How can a small protein grip a surface where a little nonpolar area lies among many polar and charged groups? This site on the alkaline phosphatase synthesis transcriptional regulatory protein SphR, from Lachnospiraceae, offers a helix bearing methionine and alanines beside asparagine, histidine and arginine, flanked by loops with further charges and a tyrosine. Every structure and binding effect described here is computed, not measured.

Target sequence: MKKYIGDLEKVRVCQKIVYMADSSNEQSVFYDCLSREYPIVYQPIQDNLDLFLILEQTTVLCIIEMIRFSENSRKLIGAIRRKTNMPILFISKTNLDVKRKEENRFAIESGADEYWGCSMDIEEKMLRLKALIRLQNRIRETSTIWYFQKLQIVLGSRQVFCGEIEIILTKIEFDIICFLAQQNGRVVTYKELYEAVWNREYLRDDANIMAHIHRIRQKIEKDIKKPEYIQNVYGVGYRFGEFAQEVS

Starting minibinder sequence: SREEIRALLDEAIALMRELGIPEENVDNQVLATKVTQDQYGDEEAIRFLRRQIRAVRRRLRRRR

A model of the two together, with the target as the first chain:
Amino acid sequence: MKKYIGDLEKVRVCQKIVYMADSSNEQSVFYDCLSREYPIVYQPIQDNLDLFLILEQTTVLCIIEMIRFSENSRKLIGAIRRKTNMPILFISKTNLDVKRKEENRFAIESGADEYWGCSMDIEEKMLRLKALIRLQNRIRETSTIWYFQKLQIVLGSRQVFCGEIEIILTKIEFDIICFLAQQNGRVVTYKELYEAVWNREYLRDDANIMAHIHRIRQKIEKDIKKPEYIQNVYGVGYRFGEFAQEVS
Amino acid sequence: SREEIRALLDEAIALMRELGIPEENVDNQVLATKVTQDQYGDEEAIRFLRRQIRAVRRRLRRRR
Repeated sequence: MKKYIGDLEKVRVCQKIVYMADSSNEQSVFYDCLSREYPIVYQPIQDNLDLFLILEQTTVLCIIEMIRFSENSRKLIGAIRRKTNMPILFISKTNLDVKRKEENRFAIESGADEYWGCSMDIEEKMLRLKALIRLQNRIRETSTIWYFQKLQIVLGSRQVFCGEIEIILTKIEFDIICFLAQQNGRVVTYKELYEAVWNREYLRDDANIMAHIHRIRQKIEKDIKKPEYIQNVYGVGYRFGEFAQEVS
Repeated sequence: SREEIRALLDEAIALMRELGIPEENVDNQVLATKVTQDQYGDEEAIRFLRRQIRAVRRRLRRRR
């Protein structure tokens, strides 16, 4: 389903993991390692599960950790899979090798993308997890269209539209608008923007940045003197959209 | 004043050309100065140009 321009809240890729676990929560080396690299939203399974958290665009992976695979596991995996294509990882705390093959099959048939037993070492867990997230990120990029009022940004084809009319941007102009839009209203400094877009050391090339911003505004803003999409934060840099208005 | 802005801009351009900066970037400096002047006034354009001149002079010294 496409996001409508009337929804002023901009979709941002601010990656988080939803981690669901049953009541046997002990300190976990894996959880500790994971939490150092990704924001985690923890959901005890016996609580009222908030499926809207799982469905947020910022969620890149759903982890279900239970003592063992069960009918409740199957139902939960199935419920999540029916609503989203994001990666689902099931972890069994007590699965011995004897039943691992059977539980793995049932988990995958229910819609999980990975099943981990208790014997996998932490380094392998982290490598496999990062591969799942990397795949999810590629899928989102190729299918993502951002909507901001009349402006549409098509990430996969690198096109921008205002209403039904395509706005022709140079490579640098598209990279600037895309980078700013990805920041969820955060103020981006001149240095950050330059190094992200030109892939070179910032040597106070503010004039180049300012010139390109001006050219973008001429193409996308209704009134250059009252820009709606790319806003100045004087002496600091730029931000994208109305998200910055709520922060400032 | 407009005279001071023009003088500083000419100085910045001369220094940028001495450093070997492409003409497209020189054009961007001219545009950025005009945009700054239009949005924030003459005093801010002067401050902007002085910062740019200082940065280019630092780069010229590093070539030694």

The binder has 64 residues and meets the site with its second and third helices. All residues numbered above 200 belong to the target. Each variant is made from the template, meaning the best design so far, and compared with it.

Problem: What does N28H, in helix 2, do to the design?

Solution: Predicted binding is far weaker. Asn28 hydrogen-bonds to the target's Asn208 and Arg215 and rests against Ala211. With histidine, the binder cannot be placed reliably. The larger ring probably fails to reproduce the amide's bonding geometry in this space.

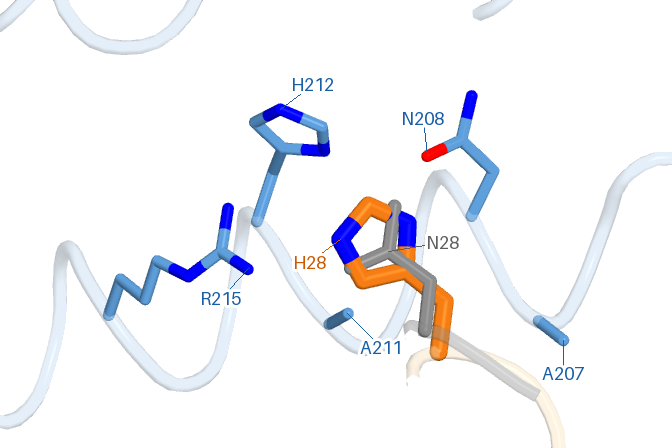
N28H, with the old side chain in gray, the new one in orange, and target residues including Asn208, Ala211 and Arg215 in blue. Only one of the repeated predictions is pictured each time, with dashes for its possible hydrogen bonds; the description keeps to bonds found in a majority of the models.

Problem: How does T36F/Q39E/F48L, spanning helices 2 and 3, fare?

Solution: It ranks lower. Phe36 presses on Met210, which Thr36 only grazes, but Leu48 keeps just Met210 of Phe48's partners, giving up Ala207. Glu39 loses a faint contact with Arg217. Elsewhere, Asn25 and Asn28 stop packing against Asn208, while Arg51 pairs with Asp206 but nears the like-charged Arg204. Poorer coverage of the target helix may explain the result.

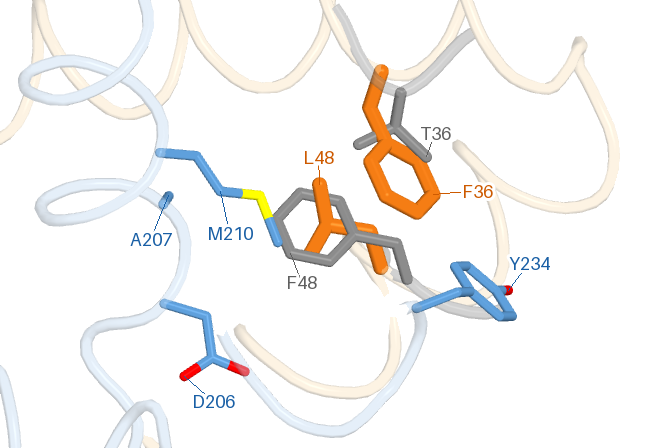
F48L and T36F near the target's Asp206, Ala207, Met210 and Tyr234.

Problem: What follows from R64Q, at the binder's C-terminus?

Solution: The change is predicted to be harmless, with no gain. Neither side chain holds a steady contact with the target. The contacts of Asn25 with Asn208 and Arg59 with Leu203 drop out, suggesting that they contribute little here.

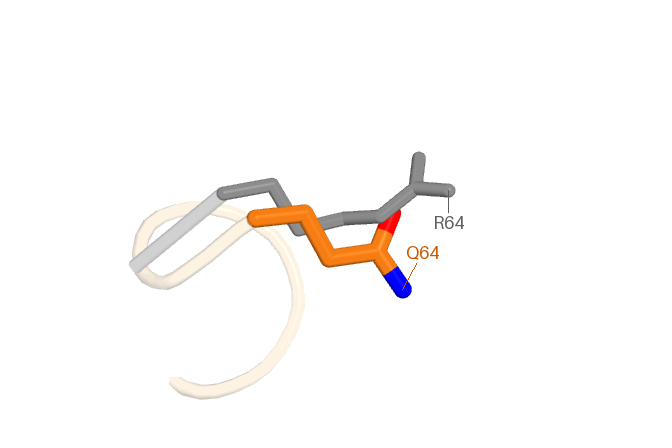
R64Q, with no target residue close enough to draw.

Problem: Does Q37R, in helix 2, alter predicted binding?

Solution: It stays about the same. Neither glutamine nor arginine engages the target from here, so the added charge has no evident partner.

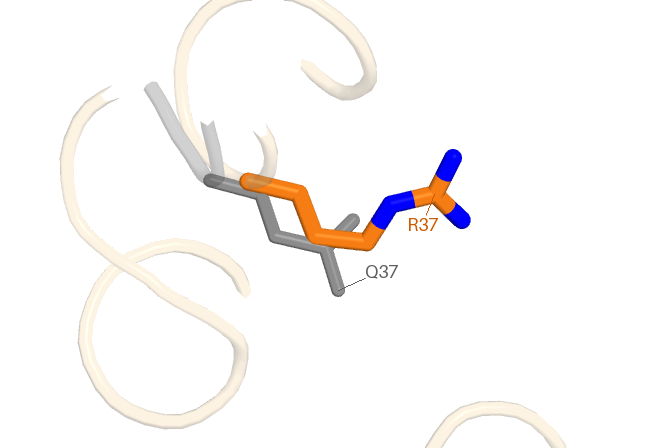
Q37R, with no target residue within drawing range.

Problem: What happens with V35Q/F48K/R59Y, across helices 2 and 3?

Solution: There is a large predicted loss. In the template, Val35 lies against His214, Phe48 covers Ala207 and Met210, and Arg59 leans on Leu203. The variant has no dependable bound arrangement. Putting an amide and a charge where nonpolar groups pack is a plausible cause, though the three effects cannot be separated.

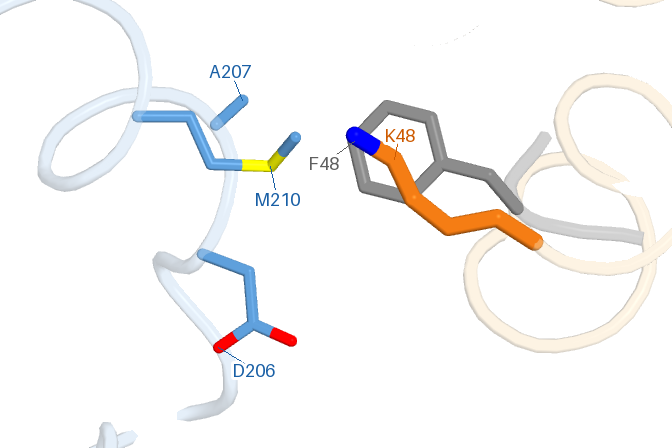
F48K, laid onto the earlier design's pose, beside the target's Asp206, Ala207 and Met210.

Problem: Where does L31Y/V35I/T36I, all in helix 2, rank?

Solution: It ranks below the template. Leu31 fits against Ala211 and His214, Val35 shares His214, and Thr36 skims Met210. All three replacements are larger and may crowd the target helix, but the modelled complex is too uncertain to show this.

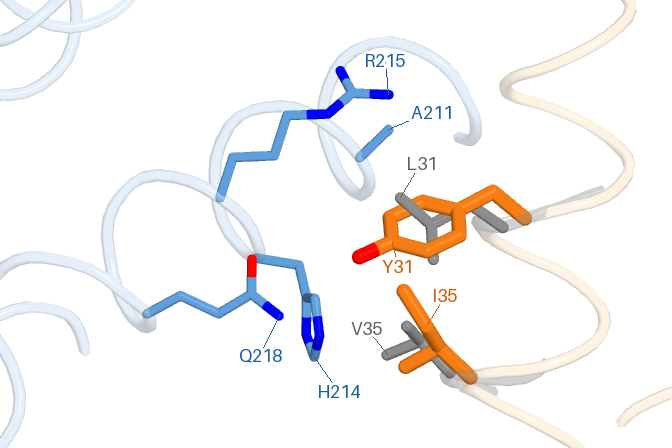
L31Y and V35I with the target's Ala211, His214, Arg215 and Gln218.

Problem: What does A32M/V35Y/T36L do on the same helix?

Solution: It is predicted to weaken binding greatly. Ala32 nestles against Ala207 and Met210, where a methyl group allows close approach. Methionine there, tyrosine facing His214 and leucine beside Met210 could together prop the helices apart. No trustworthy placement emerges to confirm that reading.

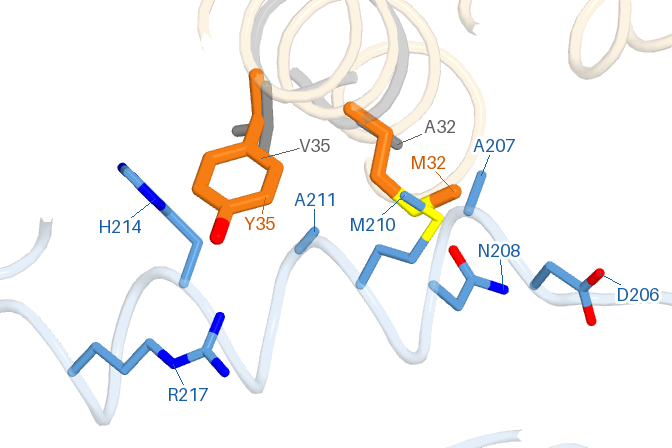
A32M and V35Y, laid onto the earlier design's pose, near the target's Ala207, Met210, Ala211 and His214.

Problem: How does the design respond to N25D, early in helix 2?

Solution: Its rank is essentially unchanged. Asn25 packs against Asn208, whereas the similarly sized Asp25 only brushes it, and Arg51 comes near Arg204. This contact with Asn208 again looks dispensable.

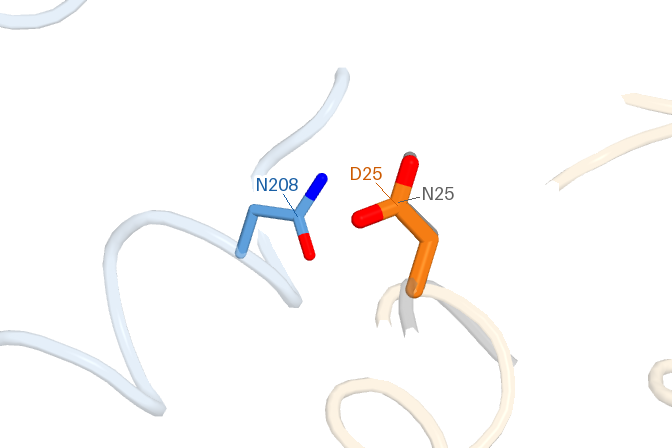
N25D beside the target's Asn208.

Problem: What is the effect of T36M alone, in helix 2?

Solution: The change is predicted to be neutral. The longer, flexible methionine turns a glancing touch on Met210 into steady nonpolar packing, yet that is not enough to displace the template.

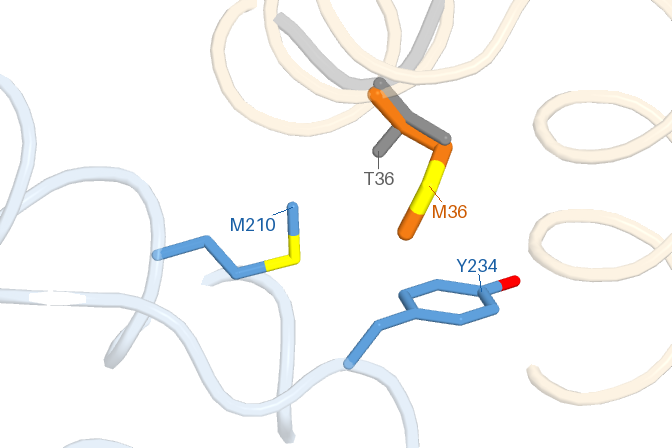
T36M with the target's Met210 and Tyr234.

Problem: What comes of N28G/A32G/Q39A, along helix 2?

Solution: Predicted binding is much weaker, and the binder's position becomes uncertain. The changes remove the amide that bonds to Asn208 and Arg215, the methyl against Ala207 and Met210, and Gln39's light touch on Arg217 and Asn232. Two glycines may also destabilize the helix.

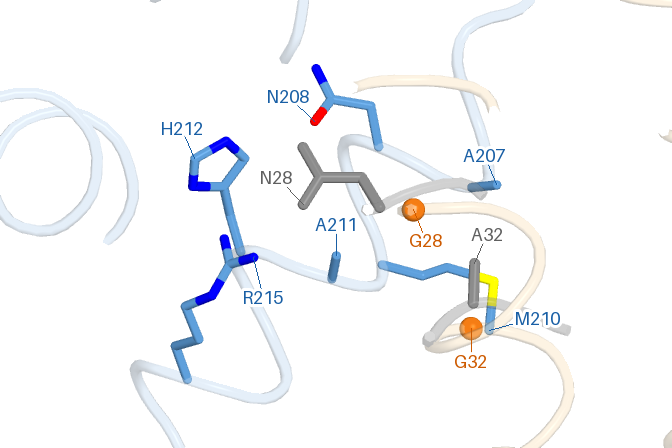
N28G and A32G facing the target's Ala207, Asn208, Met210 and Arg215.

Problem: How does E4R/T36M/Q39W, in helices 1 and 2, compare?

Solution: It brings a predicted gain and becomes the template. Where Gln39 only grazes Arg217 and Asn232, Trp39 spreads its broad ring over Lys225, Pro227 and Asn232. Met36 packs against Met210, and position 4 has no steady target contact either way. Since T36M alone is neutral, tryptophan is the likeliest contributor, although no variant isolates it.

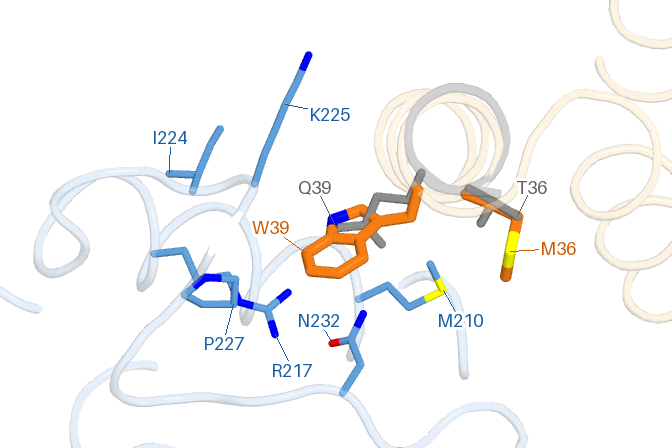
Q39W and T36M with target residues including Met210, Lys225, Pro227 and Asn232.

Problem: What does Y40K, in helix 2, do to this new template?

Solution: It is predicted to be harmful. Tyr40 hydrogen-bonds to Asn232 and lies against Tyr234, while Lys40 keeps neither contact. A flexible charged chain seems a poor substitute for a ring that both packs and positions a hydroxyl.

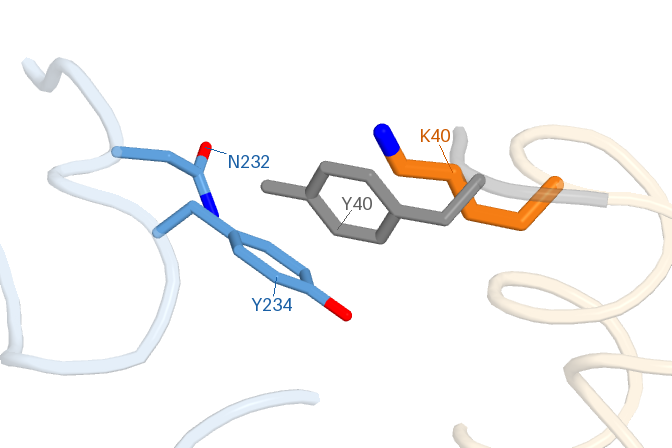
Y40K beside the target's Asn232 and Tyr234.

Problem: What is the outcome of L31V/F48D/R59K, in helices 2 and 3?

Solution: The variant ranks far lower. Val31 still reaches Ala211 and His214, but Asp48 abandons Ala207 and Met210. Lys59 loses both the Leu203 contact and the salt bridge that Arg59 makes with Asp205 in this template. Gln29 also leaves Ala207, and Tyr40 loses its bond to Asn232. A carboxylate facing a nonpolar patch is a strong suspect, though it need not be the only cause.

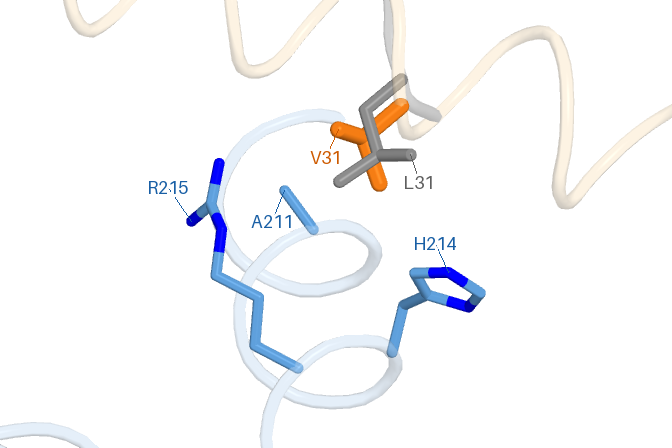
L31V with the target's Ala211, His214 and Arg215.

Problem: How does Q29E/Y40V/E44Y, on the same two helices, perform?

Solution: The predicted loss is large, with no reliable bound structure. In the template, Gln29 rests on Ala207, Tyr40 engages Asn232 and Tyr234, and Glu44 hydrogen-bonds to Tyr234. Replacing both partners of Tyr234 while placing a charge beside Ala207 probably disturbs too much at once.

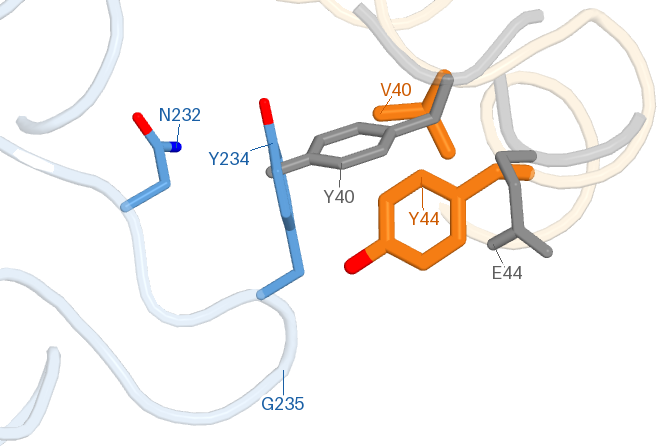
Y40V and E44Y near the target's Asn232, Tyr234 and Gly235.

Problem: What does E44Y, in helix 3, do by itself?

Solution: Predicted binding is weaker. Tyr44 packs against Tyr234 but lacks glutamate's hydrogen bond to it, and a new contact between Leu31 and Arg215 does not compensate. Tyr234 appears to prefer a carboxylate partner here. The loss is smaller than with Q29E/Y40V/E44Y, implying that the other changes add to that variant's cost.

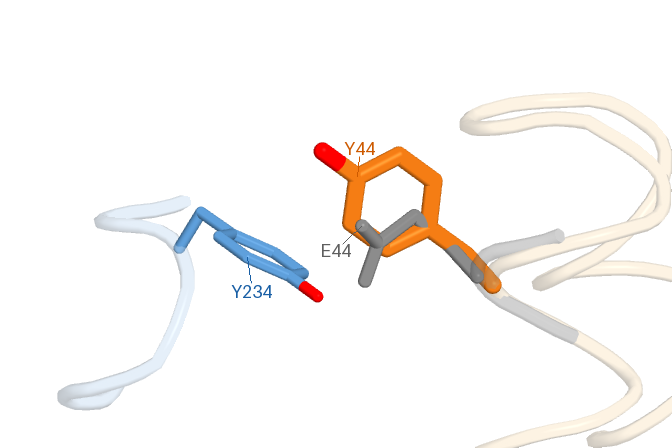
E44Y beside the target's Tyr234.

Problem: What results from N25D/D27E/R51G, in helices 2 and 3?

Solution: The combination is predicted to strengthen binding, and all three changes are carried forward. Asp25 packs against Asn208 as Asn25 does, and position 27 has no steady target contact before or after. Gly51 makes none either, but it removes a positive charge close to Arg204. Relief of that repulsion is a reasonable inference, although R51G is not tested alone.

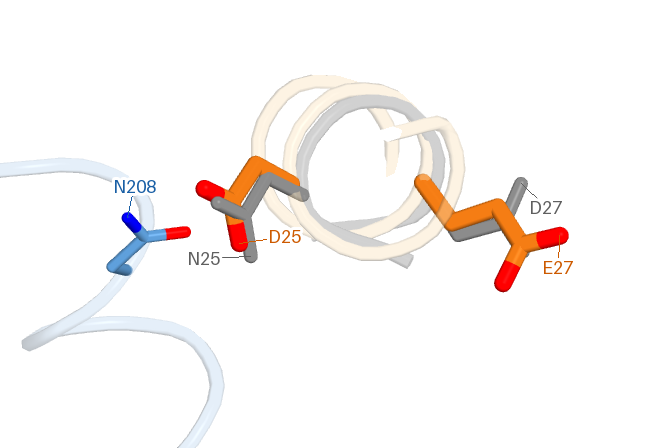
N25D and D27E with the target's Asn208.

Problem: How does I21L, in the loop before helix 2, affect the design?

Solution: It is predicted to be helpful and joins the template. Neither isoleucine nor leucine steadily touches the target, so the contacts do not explain the gain. An effect on the binder's own packing is possible.

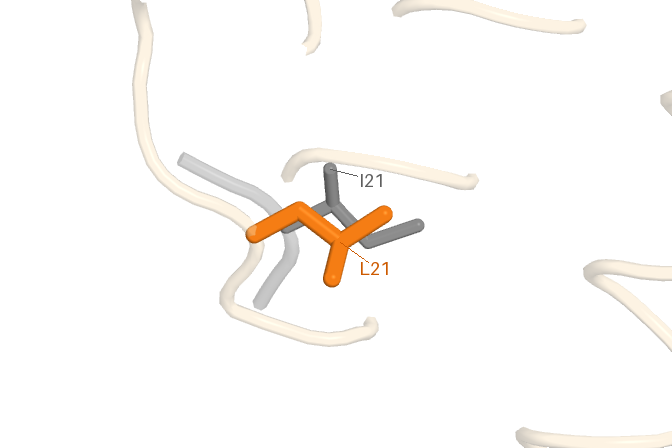
I21L, with no target residue near enough to show.

The best design overall carries E4R/I21L/N25D/D27E/T36M/Q39W/R51G. It ranks far higher than the starting design, and its interface is predicted with confidence.

Its sequence: SRERIRALLDEAIALMRELGLPEEDVENQVLATKVMQDWYGDEEAIRFLRGQIRAVRRRLRRRR

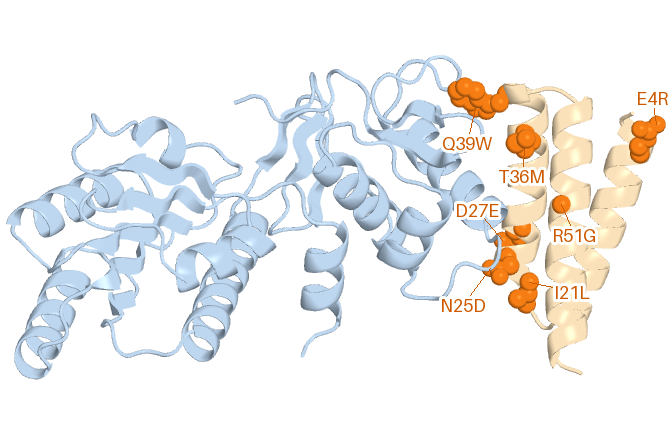
The whole final complex, with the target in pale blue, the binder in pale orange, and side chains that differ from the start as orange spheres.

Against this target, the predictions favor a closely fitted nonpolar center. A small Ala32 and an aromatic Phe48 cover Ala207 and Met210, while the medium-sized Leu31 and Val35 meet His214. Gln29 adds packing on Ala207 and Met36 on Met210. Around this center, the clearest evidence from single changes supports three hydrogen-bonding side chains: the amide of Asn28 for Asn208 and Arg215, the phenol of Tyr40 for Asn232, and the carboxylate of Glu44 for Tyr234.

At the rim, the favored design lays a broad aromatic, Trp39, on Pro227 and Asn232. Along the target loop, Gln52 bonds to the backbone of Arg204, Ala55 packs against that residue, and Arg59 meets Leu203 and pairs with Asp205.

The predictions argue against giving up the hydrogen bonds at positions 28, 40 and 44. More tentatively, since the evidence comes from combined changes, they disfavor charge or a smaller side chain at 48, extra bulk at 31, 32 and 35, glycines at 28 and 32, and a positive charge at 51 beside the target's Arg204.